The surface our nanobody covers is a largely hydrophobic patch, formed by helices and neighbouring loop residues, on an Hpt domain protein from Candidatus Accumulibacter.

The target sequence is: MDSIDSDADATPTFDPSIVQSLPMVADGSNPEFADRVLDMFTRNATTLLAAIDSAMQQGDAKALQRSAHTLKSSSATVGAMALSEKARDLEMRLRAGELPGTDWPQALRGAYDDFASALTRHRAAAEVAKAT

The starting nanobody is: QVQLVESGGGLVQAGGTLKLSCAASGSTDDIALMAWYRQAPGKQRELVASIFEGELTYYADSVKGRFTISKDNAENTLYLRMNSLKPEDTAVYYCKARVLSPGGPYDYWGQGTQVTVSS

Here is the predicted structure of the unmutated complex.
Amino acid sequence: MDSIDSDADATPTFDPSIVQSLPMVADGSNPEFADRVLDMFTRNATTLLAAIDSAMQQGDAKALQRSAHTLKSSSATVGAMALSEKARDLEMRLRAGELPGTDWPQALRGAYDDFASALTRHRAAAEVAKAT
Amino acid sequence: QVQLVESGGGLVQAGGTLKLSCAASGSTDDIALMAWYRQAPGKQRELVASIFEGELTYYADSVKGRFTISKDNAENTLYLRMNSLKPEDTAVYYCKARVLSPGGPYDYWGQGTQVTVSS
């Protein structure tokens, strides 16, 4: 029995249609640009997650809010929608003056890891399609 | 809502240089992609250059090495520096911004600025 995961009908982990809709990808003139965007996001997201860890340890709410805001927007622009939604929730709570629980860095890393796994599966499926 | 205003077009001789500007206002924090397009008489509008998240650039083959796209985040202004201009670059140049939001991506366009390159 596969998990009856109640969050399966929520925000997708990775929506590849976002990067596929970029003009130079969609018109076929530079399909590699999608991978350039995704690779850039991967590098920047790991830096942001480390910054969030550091801000949480230091109790620096302003740095935490800035990093959450950036992670929210950059995740959305590459189709990492579940990660974007978690970052948005953290940002909204910080704007409201709430102090985040200590579980937020793990929650964000978990959402990022889910995205990274989905991206890897997507790329593997695309390579198989080219070989057939 | 995003508003885009282009400027900097004009008449220039072949081999010359021109710098286009596109000032963005409104809800600019959500802009994921900015781009320059152009449309020559009797031709379809074509992508010239784009910049993703203010960092990652793309150039059409016809302009690589001659044109440079950049964005000033403090001024919310997109630029296109055009060097070594050719008569084939004659067109109306349009600025575009793409915003991602619930319900799908939204594109916003400026009204365009004319570039004319004489031989």

We number each chain sequentially, without an antibody scheme. All structures and outcomes here are predictions from a model, untested at the bench.

The nanobody's CDR2 lies across target Phe33, Val37 and Met40, CDR1 meets target Leu22, Pro23 and Thr77, and CDR3 reaches target Ile18 and Ser21. Each mutant is made from, and compared with, the best design so far, which we call the template.

We begin with Y58R. Binder Tyr58 rests against target Met24, Asn30 and Phe33 and hydrogen-bonds to Ser29. The mutant ranks far lower. No reliable binding mode emerges, perhaps because a flexible, charged side chain suits the methionine and phenylalanine poorly.

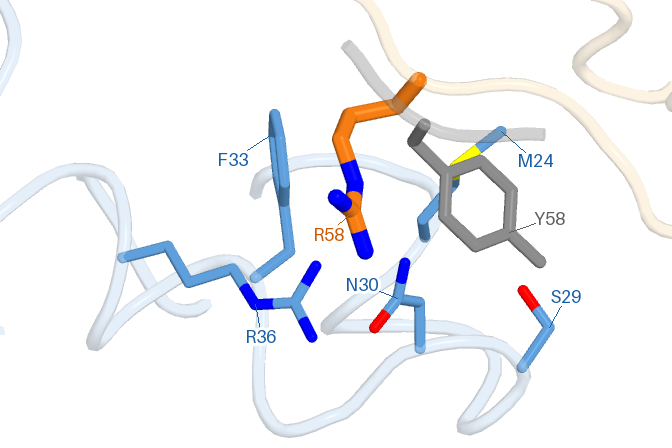
Y58R beside target Met24, Ser29, Asn30 and Phe33, with the old side chain gray, the new one orange and the target blue. These views use one predicted model apiece and draw its polar contacts as dashes; some don't hold up in repeat predictions, and the text doesn't count them.

L33F replaces a CDR1 leucine that touches target Leu22 and Pro23. Predicted binding is reduced. The ring keeps both partners and adds target Met24, while binder Glu53 shifts its packing from target Thr77 to Ser74. The extra bulk may nudge the loops out of place.

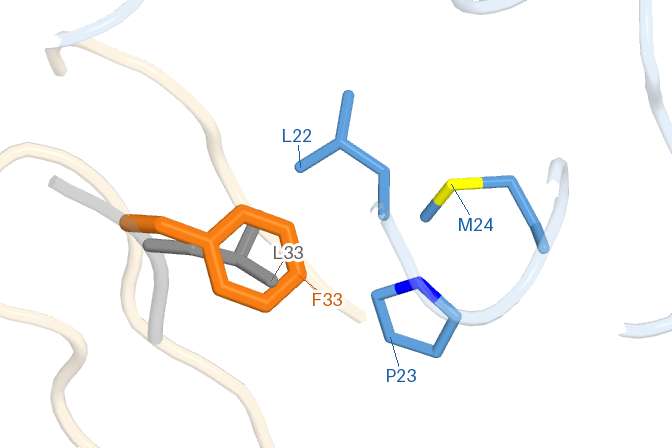
L33F with target Leu22, Pro23 and Met24.

In CDR2, L56S changes a leucine nestled against target Phe33, Arg36 and Val37. This mutant scores far below the template. The model cannot place it with confidence; presumably serine is too small and polar to cover that greasy surface.

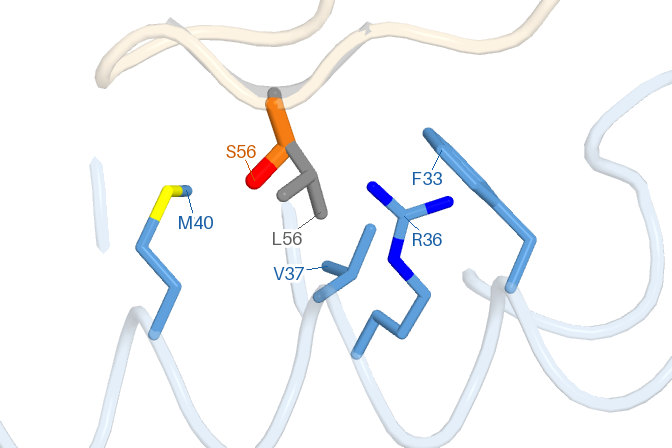
L56S laid onto the template's pose, near target Phe33, Arg36, Val37 and Met40.

Now take E53L. Binder Glu53 contacts target Met40 and Thr77, hydrogen-bonding to the latter. The modelled interaction gets much weaker. Leucine loses that bond and adds target Phe41 and Ser74, while binder Leu33 leaves target Leu22 and Pro23. The new packing may pull the nanobody off its seat.

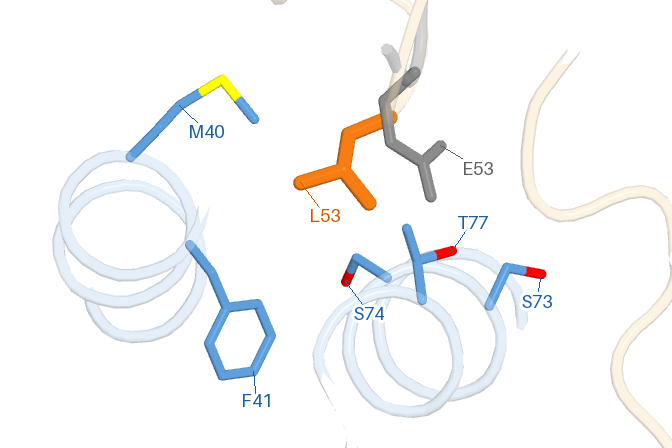
E53L among target Met40, Phe41, Ser74 and Thr77.

A32S adds a hydroxyl to the CDR1 alanine touching target Thr77. Predicted binding is essentially unchanged, and we keep the template. Serine meets the same threonine, and its hydroxyl apparently adds little.

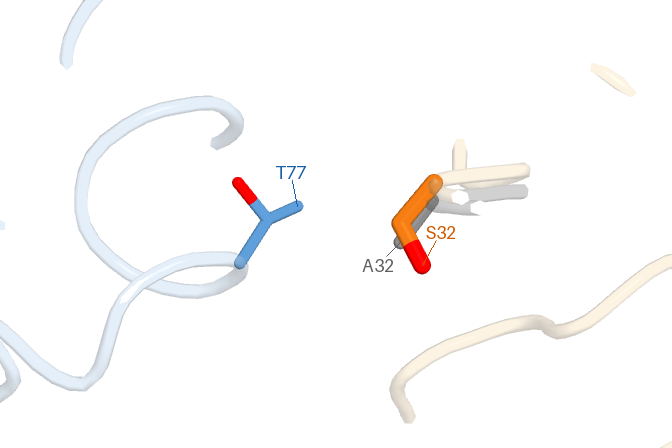
A32S next to target Thr77.

L56F puts a ring where leucine meets target Phe33, Arg36 and Val37. The mutant is predicted to bind far more weakly, and finds no convincing orientation. With serine also faring badly, this site seems to need a particular shape as well as hydrophobicity.

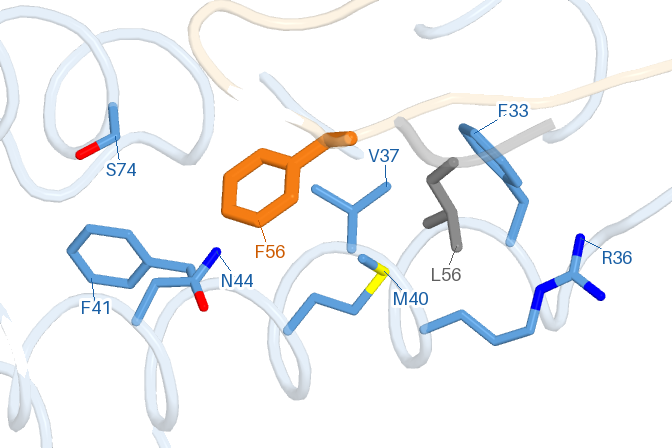
L56F with target Phe33, Arg36, Val37, Met40 and Phe41.

L56A/Y58M changes both that leucine and the tyrosine over target Met24, Asn30 and Phe33. It ranks far lower, and its placement is too uncertain to read contacts from. Thinner packing around target Phe33 is a plausible cause, though we cannot separate the mutations.

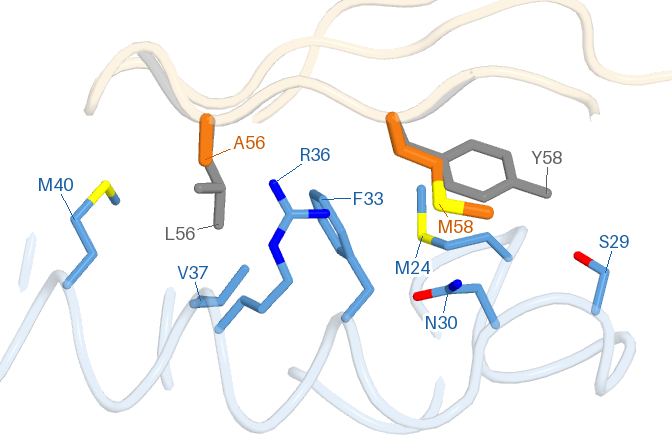
L56A/Y58M laid onto the template's pose, near target Met24, Asn30, Phe33 and Val37.

E55D shortens a CDR2 glutamate that leans on target Met40. Predicted binding is sharply reduced. Aspartate makes no lasting contact, and binder Leu33 and framework Leu47 lose their hold on target Leu22, Pro23 and Met24. The charge is the same, so reach is probably what matters.

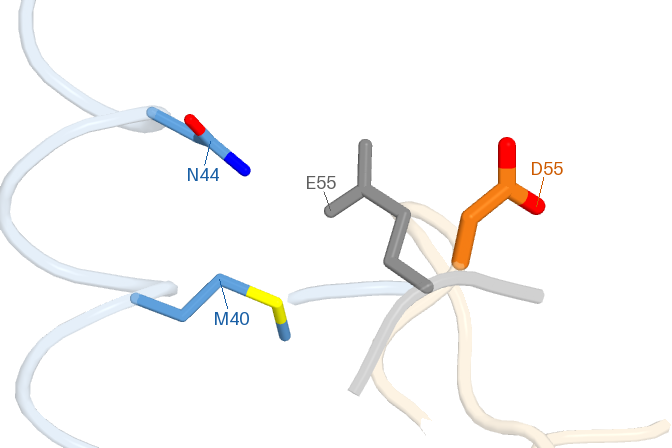
E55D near target Met40 and Asn44.

In S50N/Y58I, we change a CDR2 serine that only grazes target Met24, plus the tyrosine bonded to target Ser29. The pair scores far below the template. Asparagine stays marginal; isoleucine keeps the tyrosine's packing partners but lacks its hydrogen bond. Binder Leu33 also leaves target Leu22 and Pro23. Either mutation could be responsible.

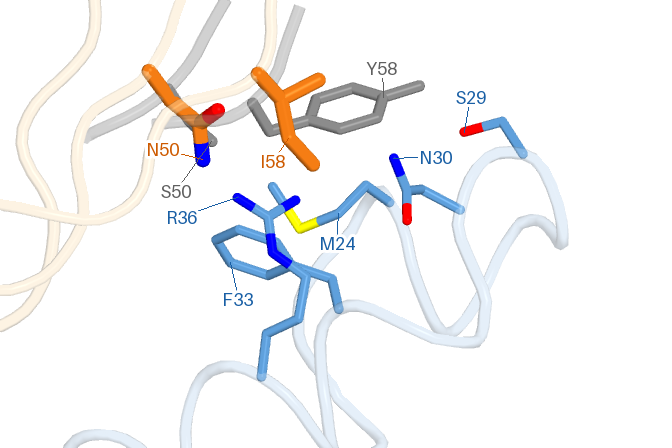
S50N/Y58I with target Met24, Ser29, Asn30 and Phe33.

F52P replaces a CDR2 ring surrounded by target Leu22, Phe33, Val37, Met40, Thr77 and Val78. The modelled interaction becomes far weaker. Proline offers only a backbone hydrogen bond to target Thr77. New polar contacts, including a salt bridge from binder Asp29 to target Arg95, apparently cannot repay the lost hydrophobic burial.

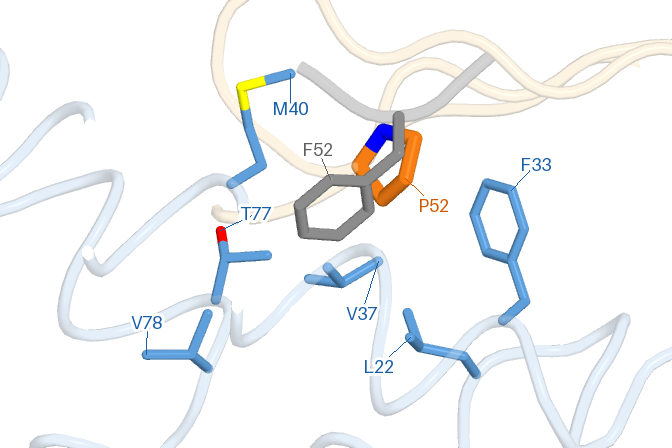
F52P amid target Leu22, Phe33, Val37, Met40, Thr77 and Val78.

Y58N/L100I alters the tyrosine bonded to target Ser29 and a CDR3 leucine touching target Ile18 and Thr77. It ranks about level, so the template stays. Asparagine still meets target Met24 and Phe33 and hydrogen-bonds to Asn30, while isoleucine adds target Ala76. Both may be neutral, or one may offset the other.

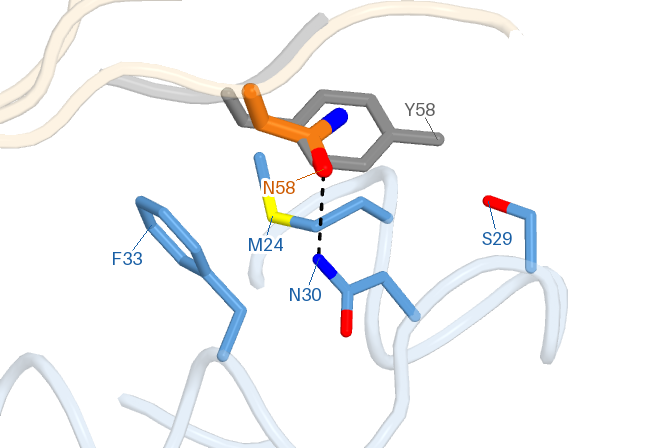
Y58N beside target Met24, Ser29, Asn30 and Phe33.

L100V trims that same leucine on target Ile18 and Thr77. Predicted binding is improved, and this mutant becomes the template. Valine keeps both partners and adds target Ala76. Binder Asp30 now hydrogen-bonds to target Ser73, binder Arg98 bonds to the backbone of target Ile18, and binder Leu56 reaches target Met40. A shorter side chain may let the loops settle closer.

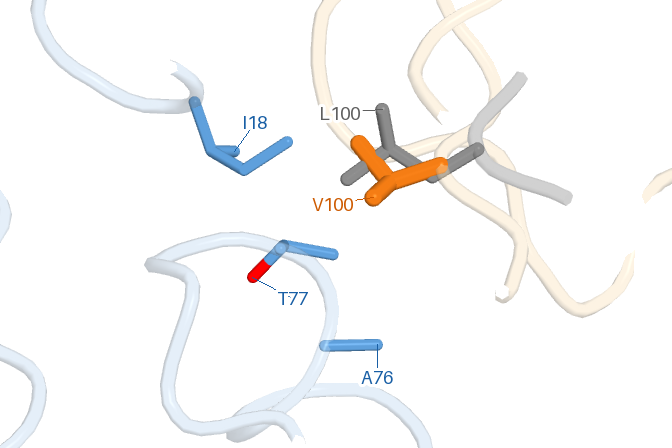
L100V with target Ile18, Ala76 and Thr77.

On this background comes Y58F/R98Y. The tyrosine bonds to target Ser29; the CDR3 arginine bonds to target Ile18 and Ser21 and touches Leu22. The mutant ranks lower. Binder Phe58 retains the packing without the hydrogen bond, and Tyr98 keeps the bond to target Ile18 but merely rests against Ser21 and Leu22. Lost hydrogen bonds at either site could explain it.

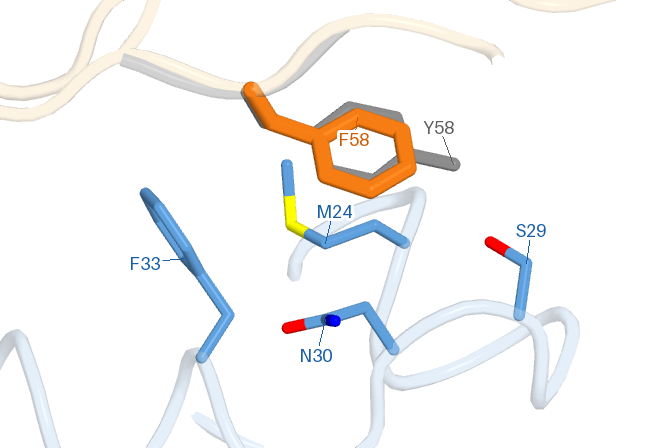
Y58F near target Met24, Ser29, Asn30 and Phe33.

L56T/P105L changes the leucine on target Phe33, Arg36, Val37 and Met40, and a CDR3 proline on target Ile18. It is predicted to bind much more weakly. Binder Leu105 keeps the proline's contact, but threonine only brushes target Phe33 and Met40. Earlier mutants make position 56 the likelier cause.

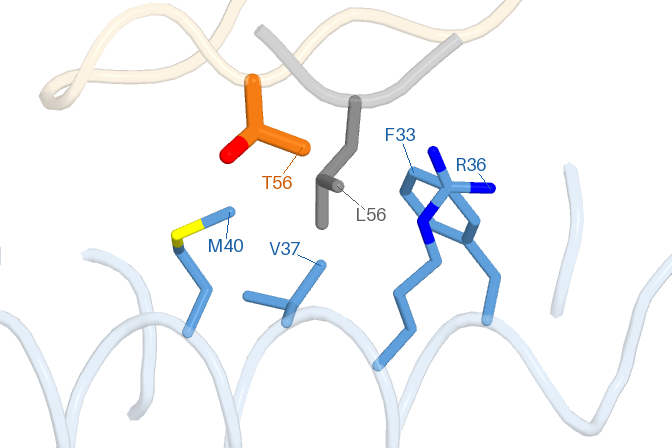
L56T with target Phe33, Arg36, Val37 and Met40.

A32F/E53G replaces the alanine on target Thr77 and the glutamate that bonds to it and touches target Met40. The mutant scores above the template and takes its place. Binder Phe32 lies against target Thr77, glycine makes no stable contact, and the recently gained hydrogen bonds of binder Asp30 and Arg98 disappear. The contacts do not explain the gain, and neither mutation can be credited alone. Still, the glutamate's bond looks dispensable here, suggesting that E53L suffered from what leucine added.

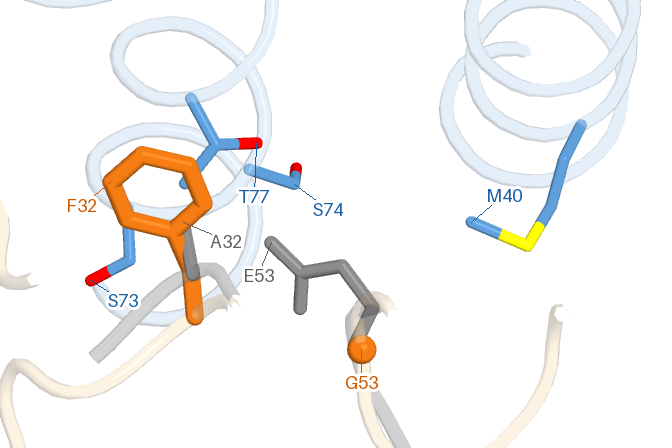
A32F/E53G near target Met40, Ser73, Ser74 and Thr77.

L33Y/Y58I changes the leucine on target Leu22 and Pro23 and the tyrosine bonded to target Ser29. Predicted binding is greatly reduced. Binder Tyr33 trades target Pro23 for Met24, isoleucine packs without the hydrogen bond, and binder Phe52 loses target Leu22. Extra bulk and the missing bond may both contribute.

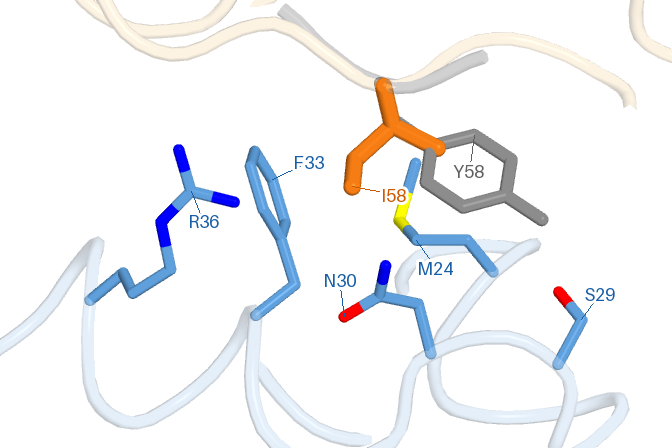
Y58I beside target Met24, Ser29, Asn30 and Phe33.

Our best design therefore carries A32F/E53G/L100V. It ranks higher than the start, with a confidently modelled interface.

Its sequence is: QVQLVESGGGLVQAGGTLKLSCAASGSTDDIFLMAWYRQAPGKQRELVASIFGGELTYYADSVKGRFTISKDNAENTLYLRMNSLKPEDTAVYYCKARVVSPGGPYDYWGQGTQVTVSS

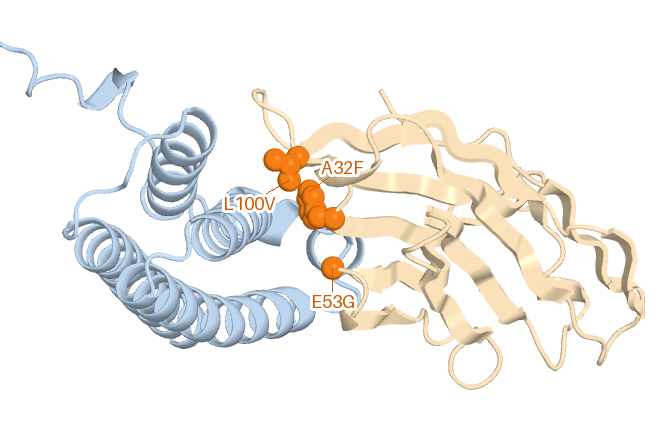
The final complex, with the target pale blue, the binder pale orange and the side chains changed by A32F/E53G/L100V as orange spheres.

So what does this target want? The predictions favor a closely fitted hydrophobic core from CDR2: an aromatic ring at binder position 52 and leucine at 56, covering target Phe33, Val37 and Met40. Beside it they favor glutamate at 55, long enough to reach target Met40, and a residue at 58 that both packs and hydrogen-bonds, as tyrosine does.

Around that core, the model prefers leucine at binder position 33, compact valine at 100, and phenylalanine at 32 paired with glycine at 53; binder Arg98, bonded to target Ser21, is probably worth keeping. It argues against proline at 52, leucine at 53, shortening 55, resizing 56, arginine at 58 and rings at 33. Above all, avoid buying a new contact at the cost of the packing already there.